Designing a minibinder against a clostridial DUF7662 protein

The target is a DUF7662 domain-containing protein from Clostridia, possibly just one domain of it, and the binder is a 76-residue miniprotein. Every structure and outcome here is a computational prediction, and none comes from an assay.

Target sequence: MEYERIILELMERIGRLEERVERLENHAGEPTAQGDATALQCGKKYRTLKSYLEQSGGQTVELSFRKVEEILRFKLPESAFRHREFWSNTTSHPIAVSWLSAGYETVRVDMGKEQIVLERKQ

Starting design: SPPNTMELINVKRSKEGEYHILEFTLKHYKASEGKTYYPKYKASVKEDGDYLDIWIYKLDKNGNPEKSYFFRLLKQ

The two are predicted to dock like this:
């Protein structure tokens, strides 16, 4: 499999996207976005979860905590495994911004099975 | 004037379970600045049924991810 060729093409796409974002920010005259944009803007750390949901999510998505770690490519903190509140639909949790900004909300959290269920909101 | 260019250099390949890992430097000439940059990246590739799932991480100077991107591609 020629992964290097595919990855180079993706790097070119990333470069064009970053240039477009830079031009949009400059055109709008230094927008820090309306009010609290950083609270709604998905942070870079959790962006892969947002992208996953945008590209492969249906109306209902079930994810194990391990699957979330695979999507993110790093281990979740102990609080994810011990506290249901880690998975709350709050913009004060950077991970939650990833699914909220993708149009989803957690609707069930099963700490025993280590699983969440997300549903696409209208 | 010369155009923007990109090239993967210093590519290291490894495997972590189901993931094919490529660590590399992007040699990136930015024509608008007349400068070449050498940011470091890590890519993780997983085949998932009919899909190819690719995570790309831009690394800071300490080797920690500072930006991440995800692409899901149809295989063939």
């Amino acid at each position: 499999m020629e992964y290097e060729r595919i990855i180079l093409e993706l790097m070119e796409r990333i470069g064009r996207l970053e240039e477009r974002v830079e031009r949009l920010e400059n055109h709008a005259g230094e927008p820090t976005a309306q009010g609290d944009a950083t609270a709604l803007q998905c942070g870079k750390k959790y962006r892969t979860l947002k992208s996953y949901l945008e590209q492969s999510g249906g109306q209902t998505v079930e994810l194990s905590f391990r699957k979330v770690e695979e999507i993110l490519r790093f281990k979740l903190p102990e609080s994810a495994f011990r506290h249901r509140e880690f998975w709350s639909n709050t913009t004060s949790h950077p991970i939650a911004v990833s699914w909220l900004s993708a149009g989803y909300e957690t609707v069930r959290v099963d700490m025993g099975k280590e699983q969440i269920v997300l549903e696409r909101k209208q | 004037s010369p155009p923007n260019t990109m090239e993967l250099i210093n590519v290291k390949r490894s495997k972590e379970g189901e993931y094919h890992i490529l660590e590399f430097t992007l040699k990136h000439y930015k024509a608008s600045e007349g400068k070449t940059y050498y940011p470091k990246y890590k890519a993780s590739v997983k085949e998932d049924g009919d899909y190819l799932d690719i995570w790309i991480y831009k690394l800071d100077k300490n080797g920690n991810p500072e930006k991440s991107y995800f692409f899901r591609l149809l295989k063939q």

The binder lays its strands against a mostly helical site. Binder Leu8, Leu22, Phe24, Ile56 and Phe71 cover a hydrophobic stripe on the target's first helix, made of Ile7, Leu10, Met11 and Ile14. Binder Trp55 and Phe70 reach a second surface around target Thr48, Tyr52 and Arg73. Salt bridges join binder Arg13 to target Glu4 and binder Lys67 to target Glu18.

Each step mutates the parent sequence, meaning the best design so far, and is compared with it. Residues belong to the binder unless identified as the target's.

Step 1. Relative to the parent sequence, the variant with M6F, F71Y and R72H is predicted to bind worse. In the parent, Met6 rests on target Met11 and Glu12, Phe71 covers target Leu10 and Ile14, and the Arg72 backbone hydrogen-bonds to target Gln55. The variant cannot be placed reliably, so its contacts are unknown and no single mutation can be blamed.

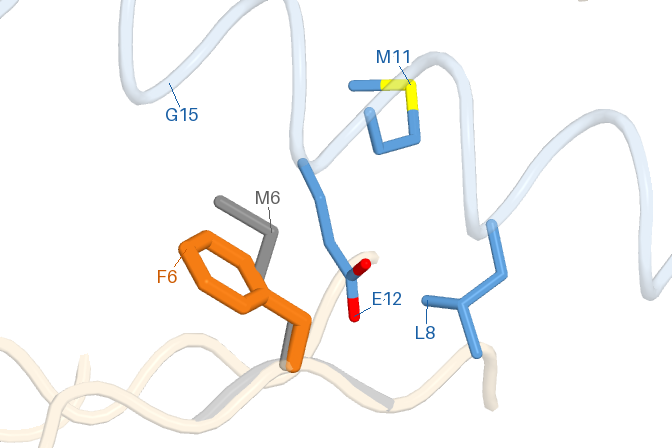
M6F near target Leu8, Met11, Glu12 and Gly15, with the variant laid onto the parent's pose; the old side chain is gray, the new one orange and the target's residues blue. Only one of the repeated predictions is pictured each time, with dashes for its possible hydrogen bonds; the text follows the consensus of the predictions, so the two can differ.

Step 2. L8R, V45I and F71M, when placed in the parent sequence, shift predicted binding very unfavorably. Leu8 normally nestles against target Glu4, Ile7 and Leu8, Val45 against target Tyr3, and Phe71 against the stripe. Again no dependable pose emerges. Putting charged arginine into a largely greasy contact is a plausible cost, but the other mutations may contribute.

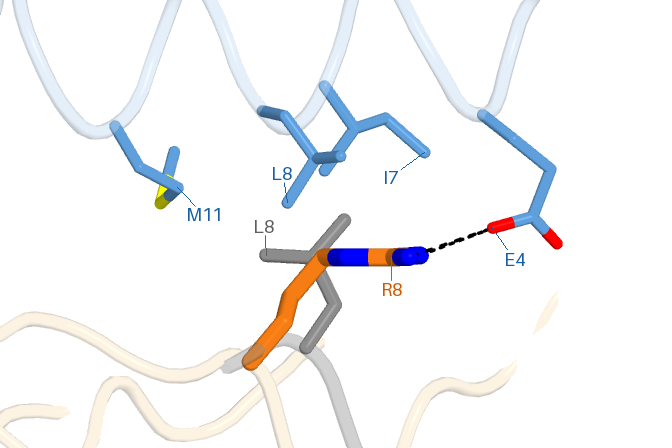
L8R beside target Glu4, Ile7, Leu8 and Met11.

Step 3. Swap in S44E and R72H and the design ends up a stronger binder in the prediction. Ser44 hydrogen-bonds to target Arg73, whereas Glu44 forms a salt bridge with it. His72 keeps the backbone hydrogen bond to target Gln55 and also lies against target Tyr52 and Gln55. Nearby, Asp48 and Asp53 pair with target Lys67, and Tyr51 bonds to the backbone of target Ser56. Better charge pairing and ring packing could both help. Both mutations enter the parent sequence.

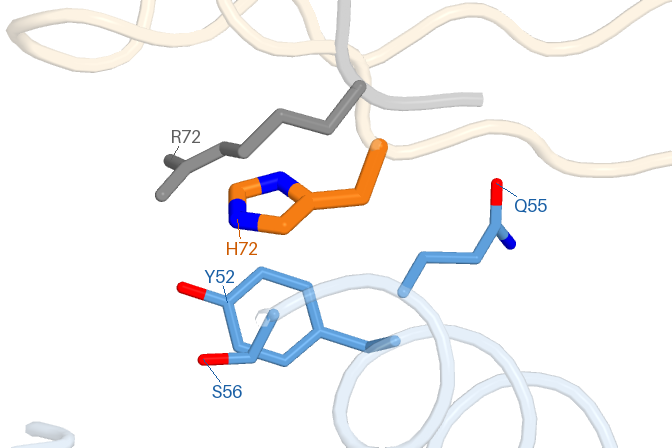
R72H with target Tyr52, Gln55 and Ser56.

Step 4. There is reason to expect that L52K makes binding weaker. Leu52 sits on target Tyr3. Lysine keeps that contact, reaches target Ile6 and forms a salt bridge with target Glu2, but Tyr51 loses its bond to target Ser56 and Phe70 leaves target Thr48. An exposed salt bridge often earns little, because water competes for both charges, and here it apparently does not cover the losses.

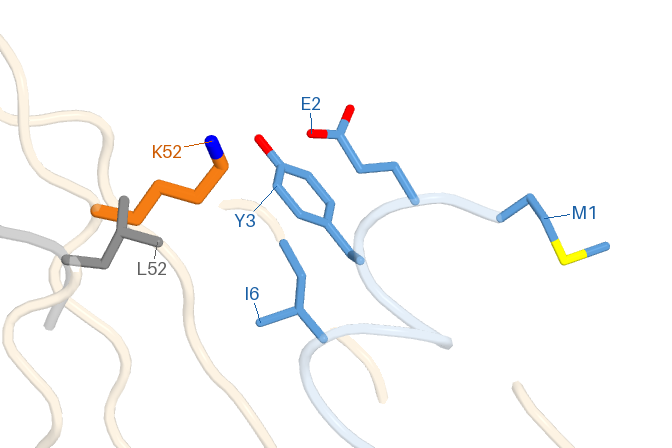
L52K among target Met1, Glu2, Tyr3 and Ile6.

Step 5. Against the target, the variant with Y19Q, Y69N and F71K is predicted to perform far worse than the parent sequence. Tyr19 only grazes target Arg73, but Tyr69 and Phe71 both cover target Ile14, and Tyr69 also hydrogen-bonds to target Glu18. The variant has no trustworthy pose. Replacing aromatic rings with an amide and a charge probably leaves this end of the stripe poorly covered.

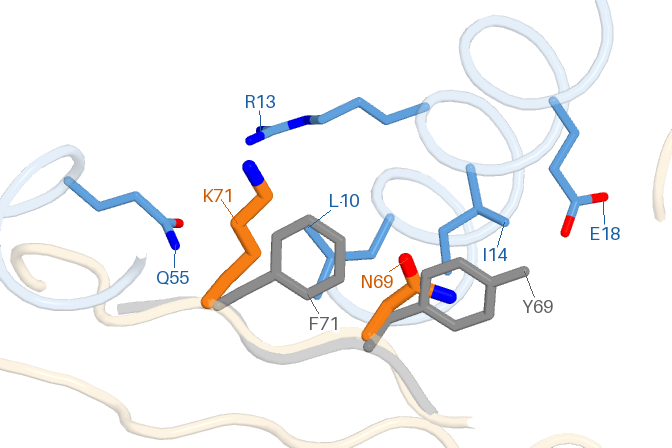
F71K and Y69N near target Leu10, Ile14 and Glu18, with the variant laid onto the parent's pose.

Step 6. Relative to the parent sequence, the variant with M6F alone is expected to bind about the same. The ring keeps methionine's contact with target Glu12 but trades target Met11 for Gly15. Asn4 gains a hydrogen bond to target Glu19, while Leu22 slips off target Ile7. This looks like an even exchange, and Met6 stays.

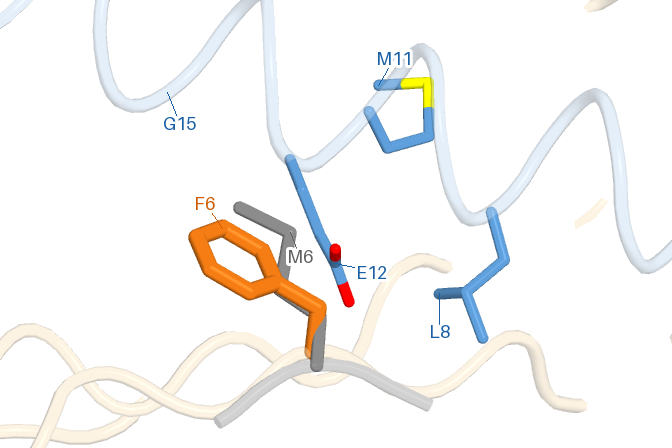
M6F alongside target Met11, Glu12 and Gly15.

Step 7. P3S, N4D and M6F, placed together in the parent sequence, leave predicted binding roughly where it was. Neither proline nor serine at loop position 3 touches the target consistently, and Phe6 sits as in step 6. Asn4 only brushes target Glu19, and Asp4 brings a like charge near it at no evident cost, perhaps because a loop can accommodate the repulsion. The parent is kept.

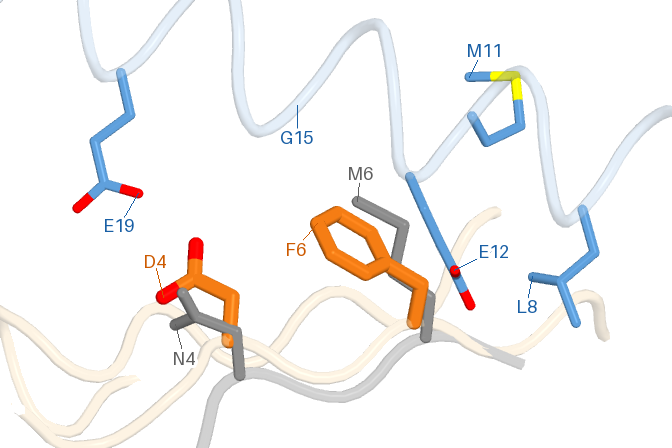
M6F and N4D with target Met11, Glu12, Gly15 and Glu19.

Step 8. Swap in W55Y and F70Y and the modelled result is a weaker binder. Trp55 leans on target Arg73, while the smaller tyrosine finds no lasting contact. Tyr70 retains target Tyr52 but gives up Phe70's contact with target Thr48 and its backbone bond to target Gln55. The salt bridge from Asp48 to target Lys67 also goes. The second surface seems to loosen, through either mutation or both.

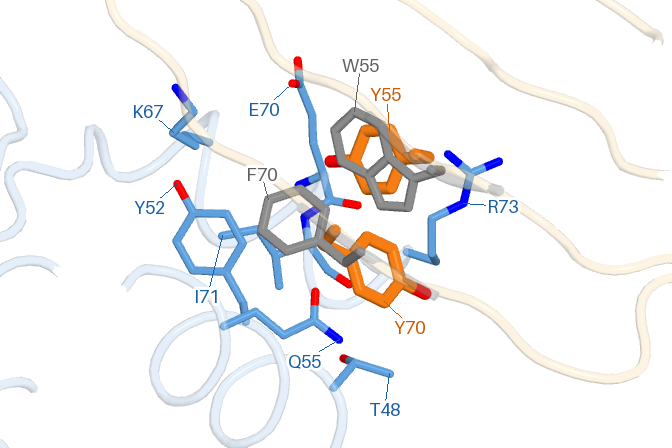
F70Y and W55Y facing target Thr48, Tyr52, Gln55 and Arg73.

Step 9. There is reason to expect that V11I makes binding neither stronger nor weaker. Valine and isoleucine both touch target Glu4 from a loop, and the extra methyl group finds no new partner. Val11 is retained.

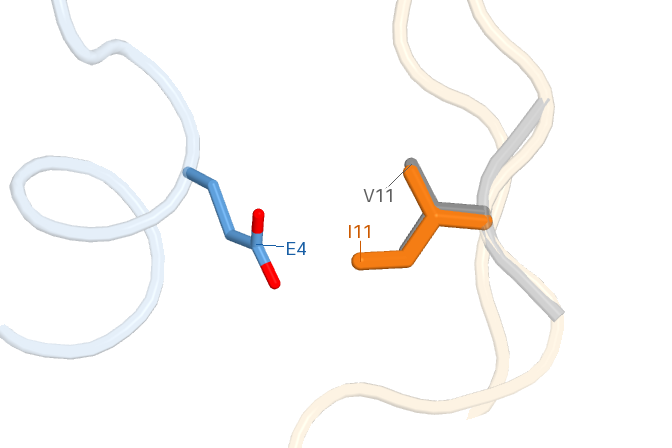
V11I next to target Glu4.

Step 10. The variant with L52V, F71L and L73F is computed to perform worse than the parent sequence. Val52 touches target Met1 instead of Tyr3. Leu71 holds target Leu10 but, unlike phenylalanine, misses Ile14. Phe73 adds target Ile6 to leucine's contact with target Leu10, yet Ile56 loses target Leu10 and Ile14. All the replacements are hydrophobic, which suggests that reach and shape matter as well as greasiness.

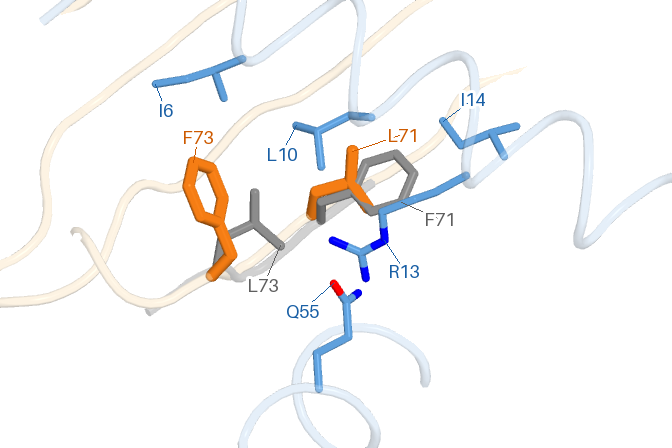
F71L and L73F against target Ile6, Leu10 and Ile14.

Step 11. Relative to the parent sequence, the variant with H20Y, E44T and E47S is predicted to bind worse. Tyr20 keeps histidine's contact with target Tyr3 and adds target Met1. However, Thr44 cannot replace the salt bridge to target Arg73, and Ser47 drops Glu47's hydrogen bond to target Tyr3. The binder moves, and Lys46 parts from target Glu70. The shorter side chains may have released links that hold it in register.

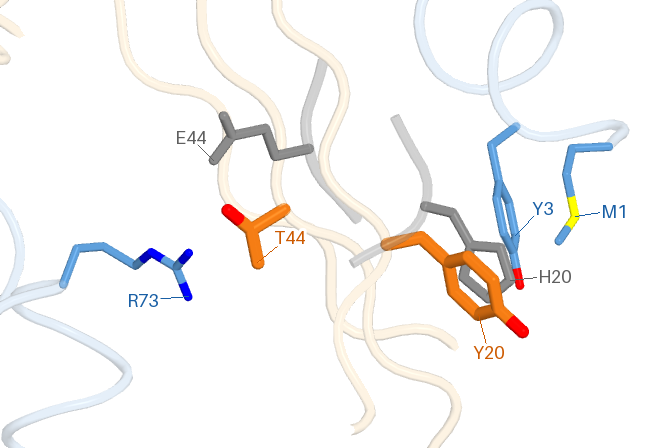
H20Y and E44T with target Met1, Tyr3 and Arg73.

Step 12. E44K, when placed in the parent sequence, shifts predicted binding unfavorably. The salt bridge to target Arg73 disappears and lysine finds no stable partner. The binder again moves, breaking the links from Lys46 to target Glu70 and from Tyr51 to target Ser56. Because this mutation comes alone, it is good evidence for preferring an acid to a base opposite target Arg73.

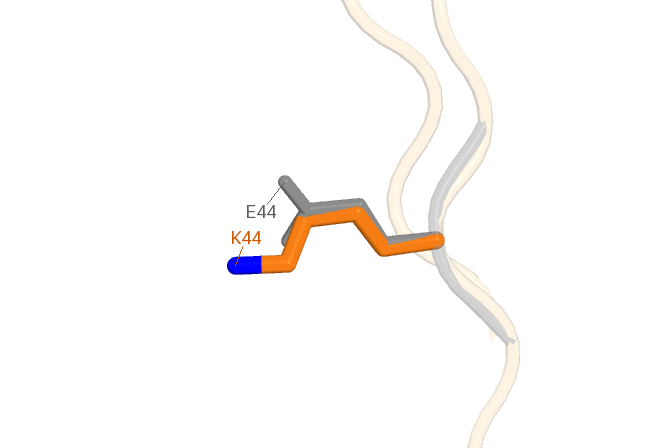
E44K, with the old binder laid onto the new pose and no target residue close enough to draw.

Step 13. Swap in L26F, E47Y and F71Y and the design is expected to be a much weaker binder. Phe26 adds target Gly15 to leucine's contact with target Met11. Tyr47 scarcely reaches target Tyr3, losing the glutamate's hydrogen bond. Tyr71 keeps target Leu10 and Ile14 and adds Gln55. Meanwhile Met6 leaves target Met11, and Leu8 leaves target Glu4 and Ile7. Bulk at position 26 may displace the first strand, though nothing isolates it.

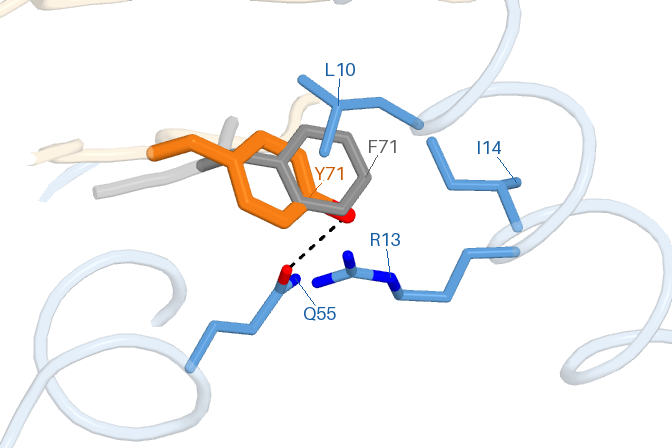
F71Y with target Leu10, Arg13, Ile14 and Gln55.

Step 14. There is reason to expect that H20D, E44T and H72R together make binding weaker. Asp20 stays on target Tyr3 and gains a hydrogen bond to it, although Glu47 loses its own. Thr44 again forfeits the salt bridge to target Arg73. Arg72 keeps target Tyr52, loses histidine's hold on target Gln55, and brings positive charge near target Lys67. Undoing the chemistry of step 3 probably accounts for much of the decline.

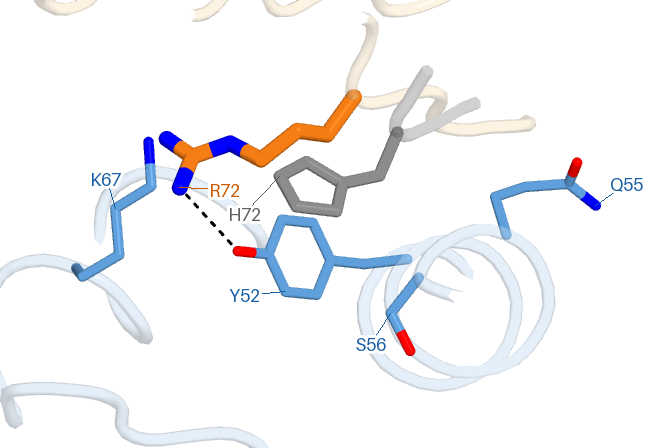
H72R near target Tyr52, Gln55, Ser56 and Lys67.

Step 15. Against the target, the Y51H variant is predicted to perform better than the parent sequence. Tyrosine hydrogen-bonds to the backbone of target Ser56, whereas the shorter histidine bonds to that of target Gln55. Lys46 also no longer sits near the like charge of target Lys67, but that happens in several poorer variants too. A better fit of the compact ring is the likelier explanation. Y51H joins the parent sequence.

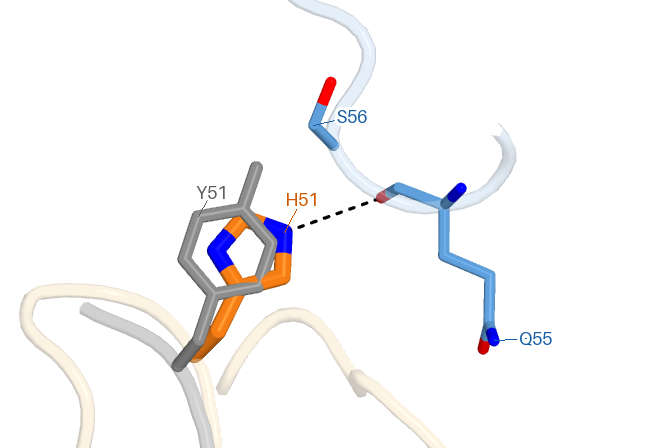
Y51H beside target Gln55 and Ser56.

Step 16. Relative to the parent sequence, the F24Y variant is predicted to bind worse. Both rings lie on target Ile7 and Met11, so the contacts do not explain the difference. The added hydroxyl gains no bond to the target and may be costly to bury in this setting. Phe24 stays in the parent.

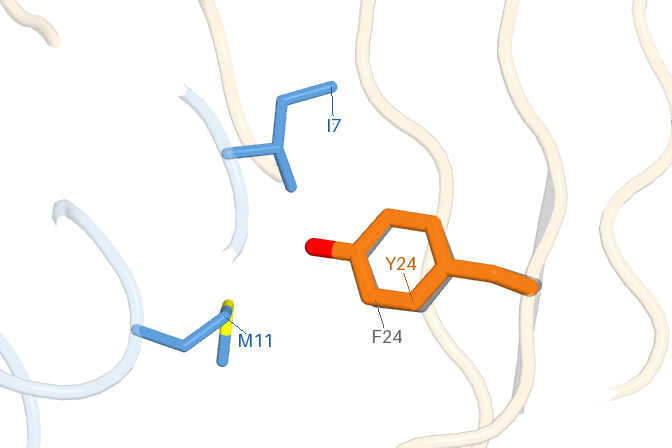
F24Y on target Ile7 and Met11.

Step 17. L8Q, R13Y and H72F, when placed in the parent sequence, shift computed binding sharply for the worse. Gln8 bonds to the backbone of target Glu4 but loses leucine's contact with target Ile7. Tyr13 abandons the salt bridge to target Glu4. Phe72 keeps histidine's contacts and adds target Ser56. Elsewhere, Asp48 loses a hydrogen bond to target Tyr52, and Lys67 separates from target Glu18. The losses are too scattered to assign to one mutation.

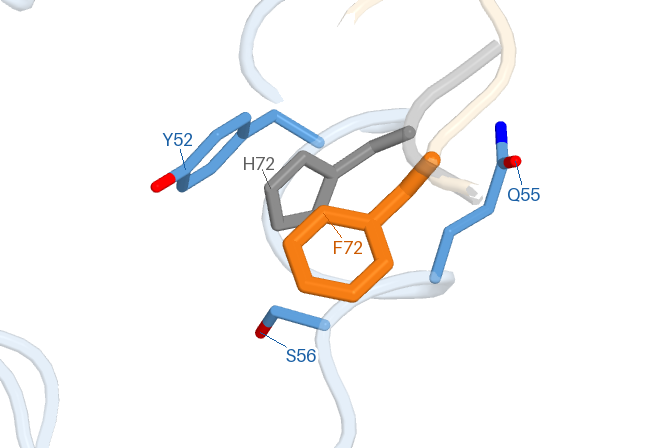
H72F against target Tyr52, Gln55 and Ser56.

Step 18. Swap in R13N and H72V and the prediction is a far weaker binder. Asn13 hardly reaches target Glu4, arginine's salt-bridge partner. Val72 preserves histidine's contacts with target Tyr52 and Gln55, but Asp48 again loses its bond to target Tyr52. This step and the previous one both replace Arg13 and His72, so they cannot tell us which matters.

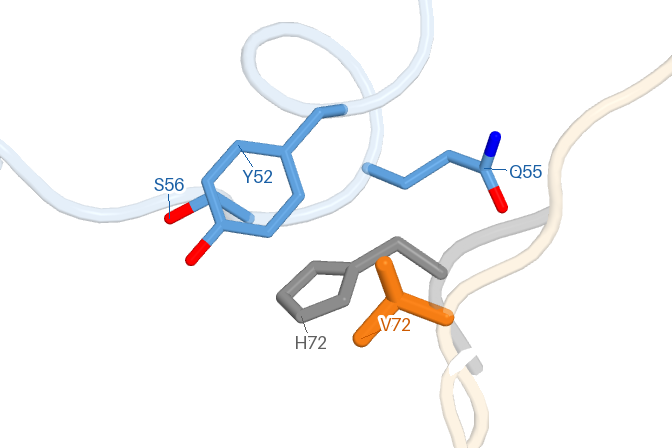
H72V with target Tyr52, Gln55 and Ser56.

Step 19. There is reason to expect that R13E, F24Y and F71Y together make binding stronger. Glu13 replaces the salt bridge to target Glu4 with a like-charge approach. Tyr24 still covers target Ile7 and Met11, and Tyr71 still covers target Leu10 and Ile14. These contacts do not explain the gain, especially as F24Y alone is unfavorable and F71Y appears in poorer variants. The Arg13 salt bridge is dispensable here, which makes replacing His72 the more suspect change in steps 17 and 18. All three mutations are carried forward.

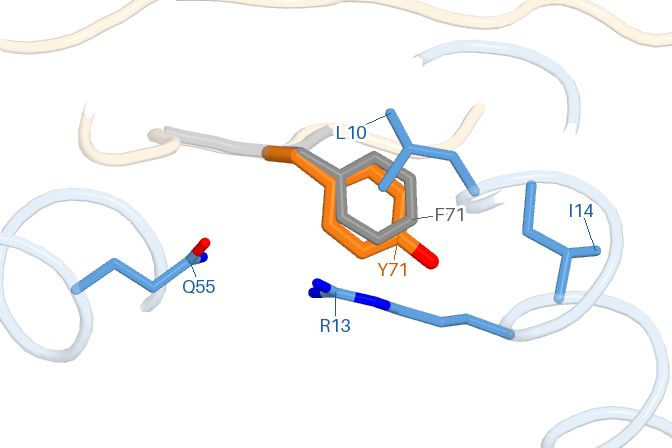
F71Y alongside target Leu10, Arg13, Ile14 and Gln55.

The best design overall is that of step 19, carrying R13E, F24Y, S44E, Y51H, F71Y and R72H. It is predicted to bind far better than the starting design, with a confidently modelled interface.

Final design: SPPNTMELINVKESKEGEYHILEYTLKHYKASEGKTYYPKYKAEVKEDGDHLDIWIYKLDKNGNPEKSYFYHLLKQ

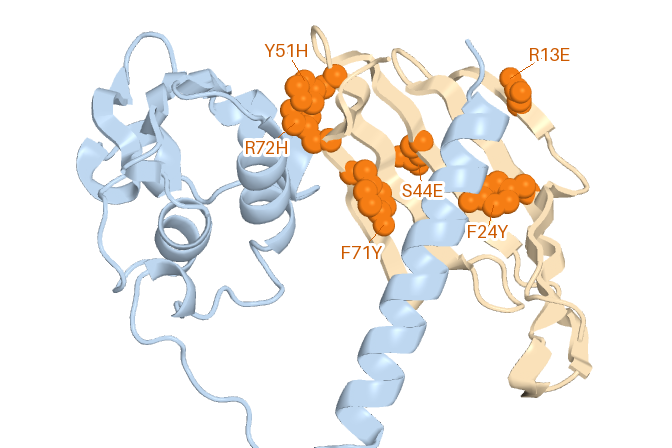
The whole final complex, with the target pale blue, the binder pale orange and side chains that differ from the start as orange spheres.

For this target, the predictions favor continuous hydrophobic cover over its Ile7, Leu10, Met11 and Ile14, supplied by binder Leu8, Leu26, Ile56, Tyr69 and aromatic rings at 24 and 71. Tyrosines at 24 and 71 are supported only together with Glu13. Around target Tyr3, the favored arrangement includes binder Leu52 and His20.

On the second surface, the predictions favor acids facing the target's positive charges: binder Glu44 at target Arg73, and Asp48 and Asp53 at target Lys67. Binder Trp55 and Phe70 provide broad packing, while histidines at 51 and 72 offer compact polar rings near target Tyr52, Gln55 and Ser56. Positions 3, 4, 6 and 11 tolerate the changes tried.

The predictions argue most directly against lysine at binder positions 44 and 52, and against F24Y on its own. With less certainty, since the mutations come in groups, they discourage polar side chains at 8, nonaromatic ones at 69 and 71, shrinking Trp55, and replacing Glu47 or His72. They favor keeping the packing across both surfaces intact over gaining an isolated salt bridge.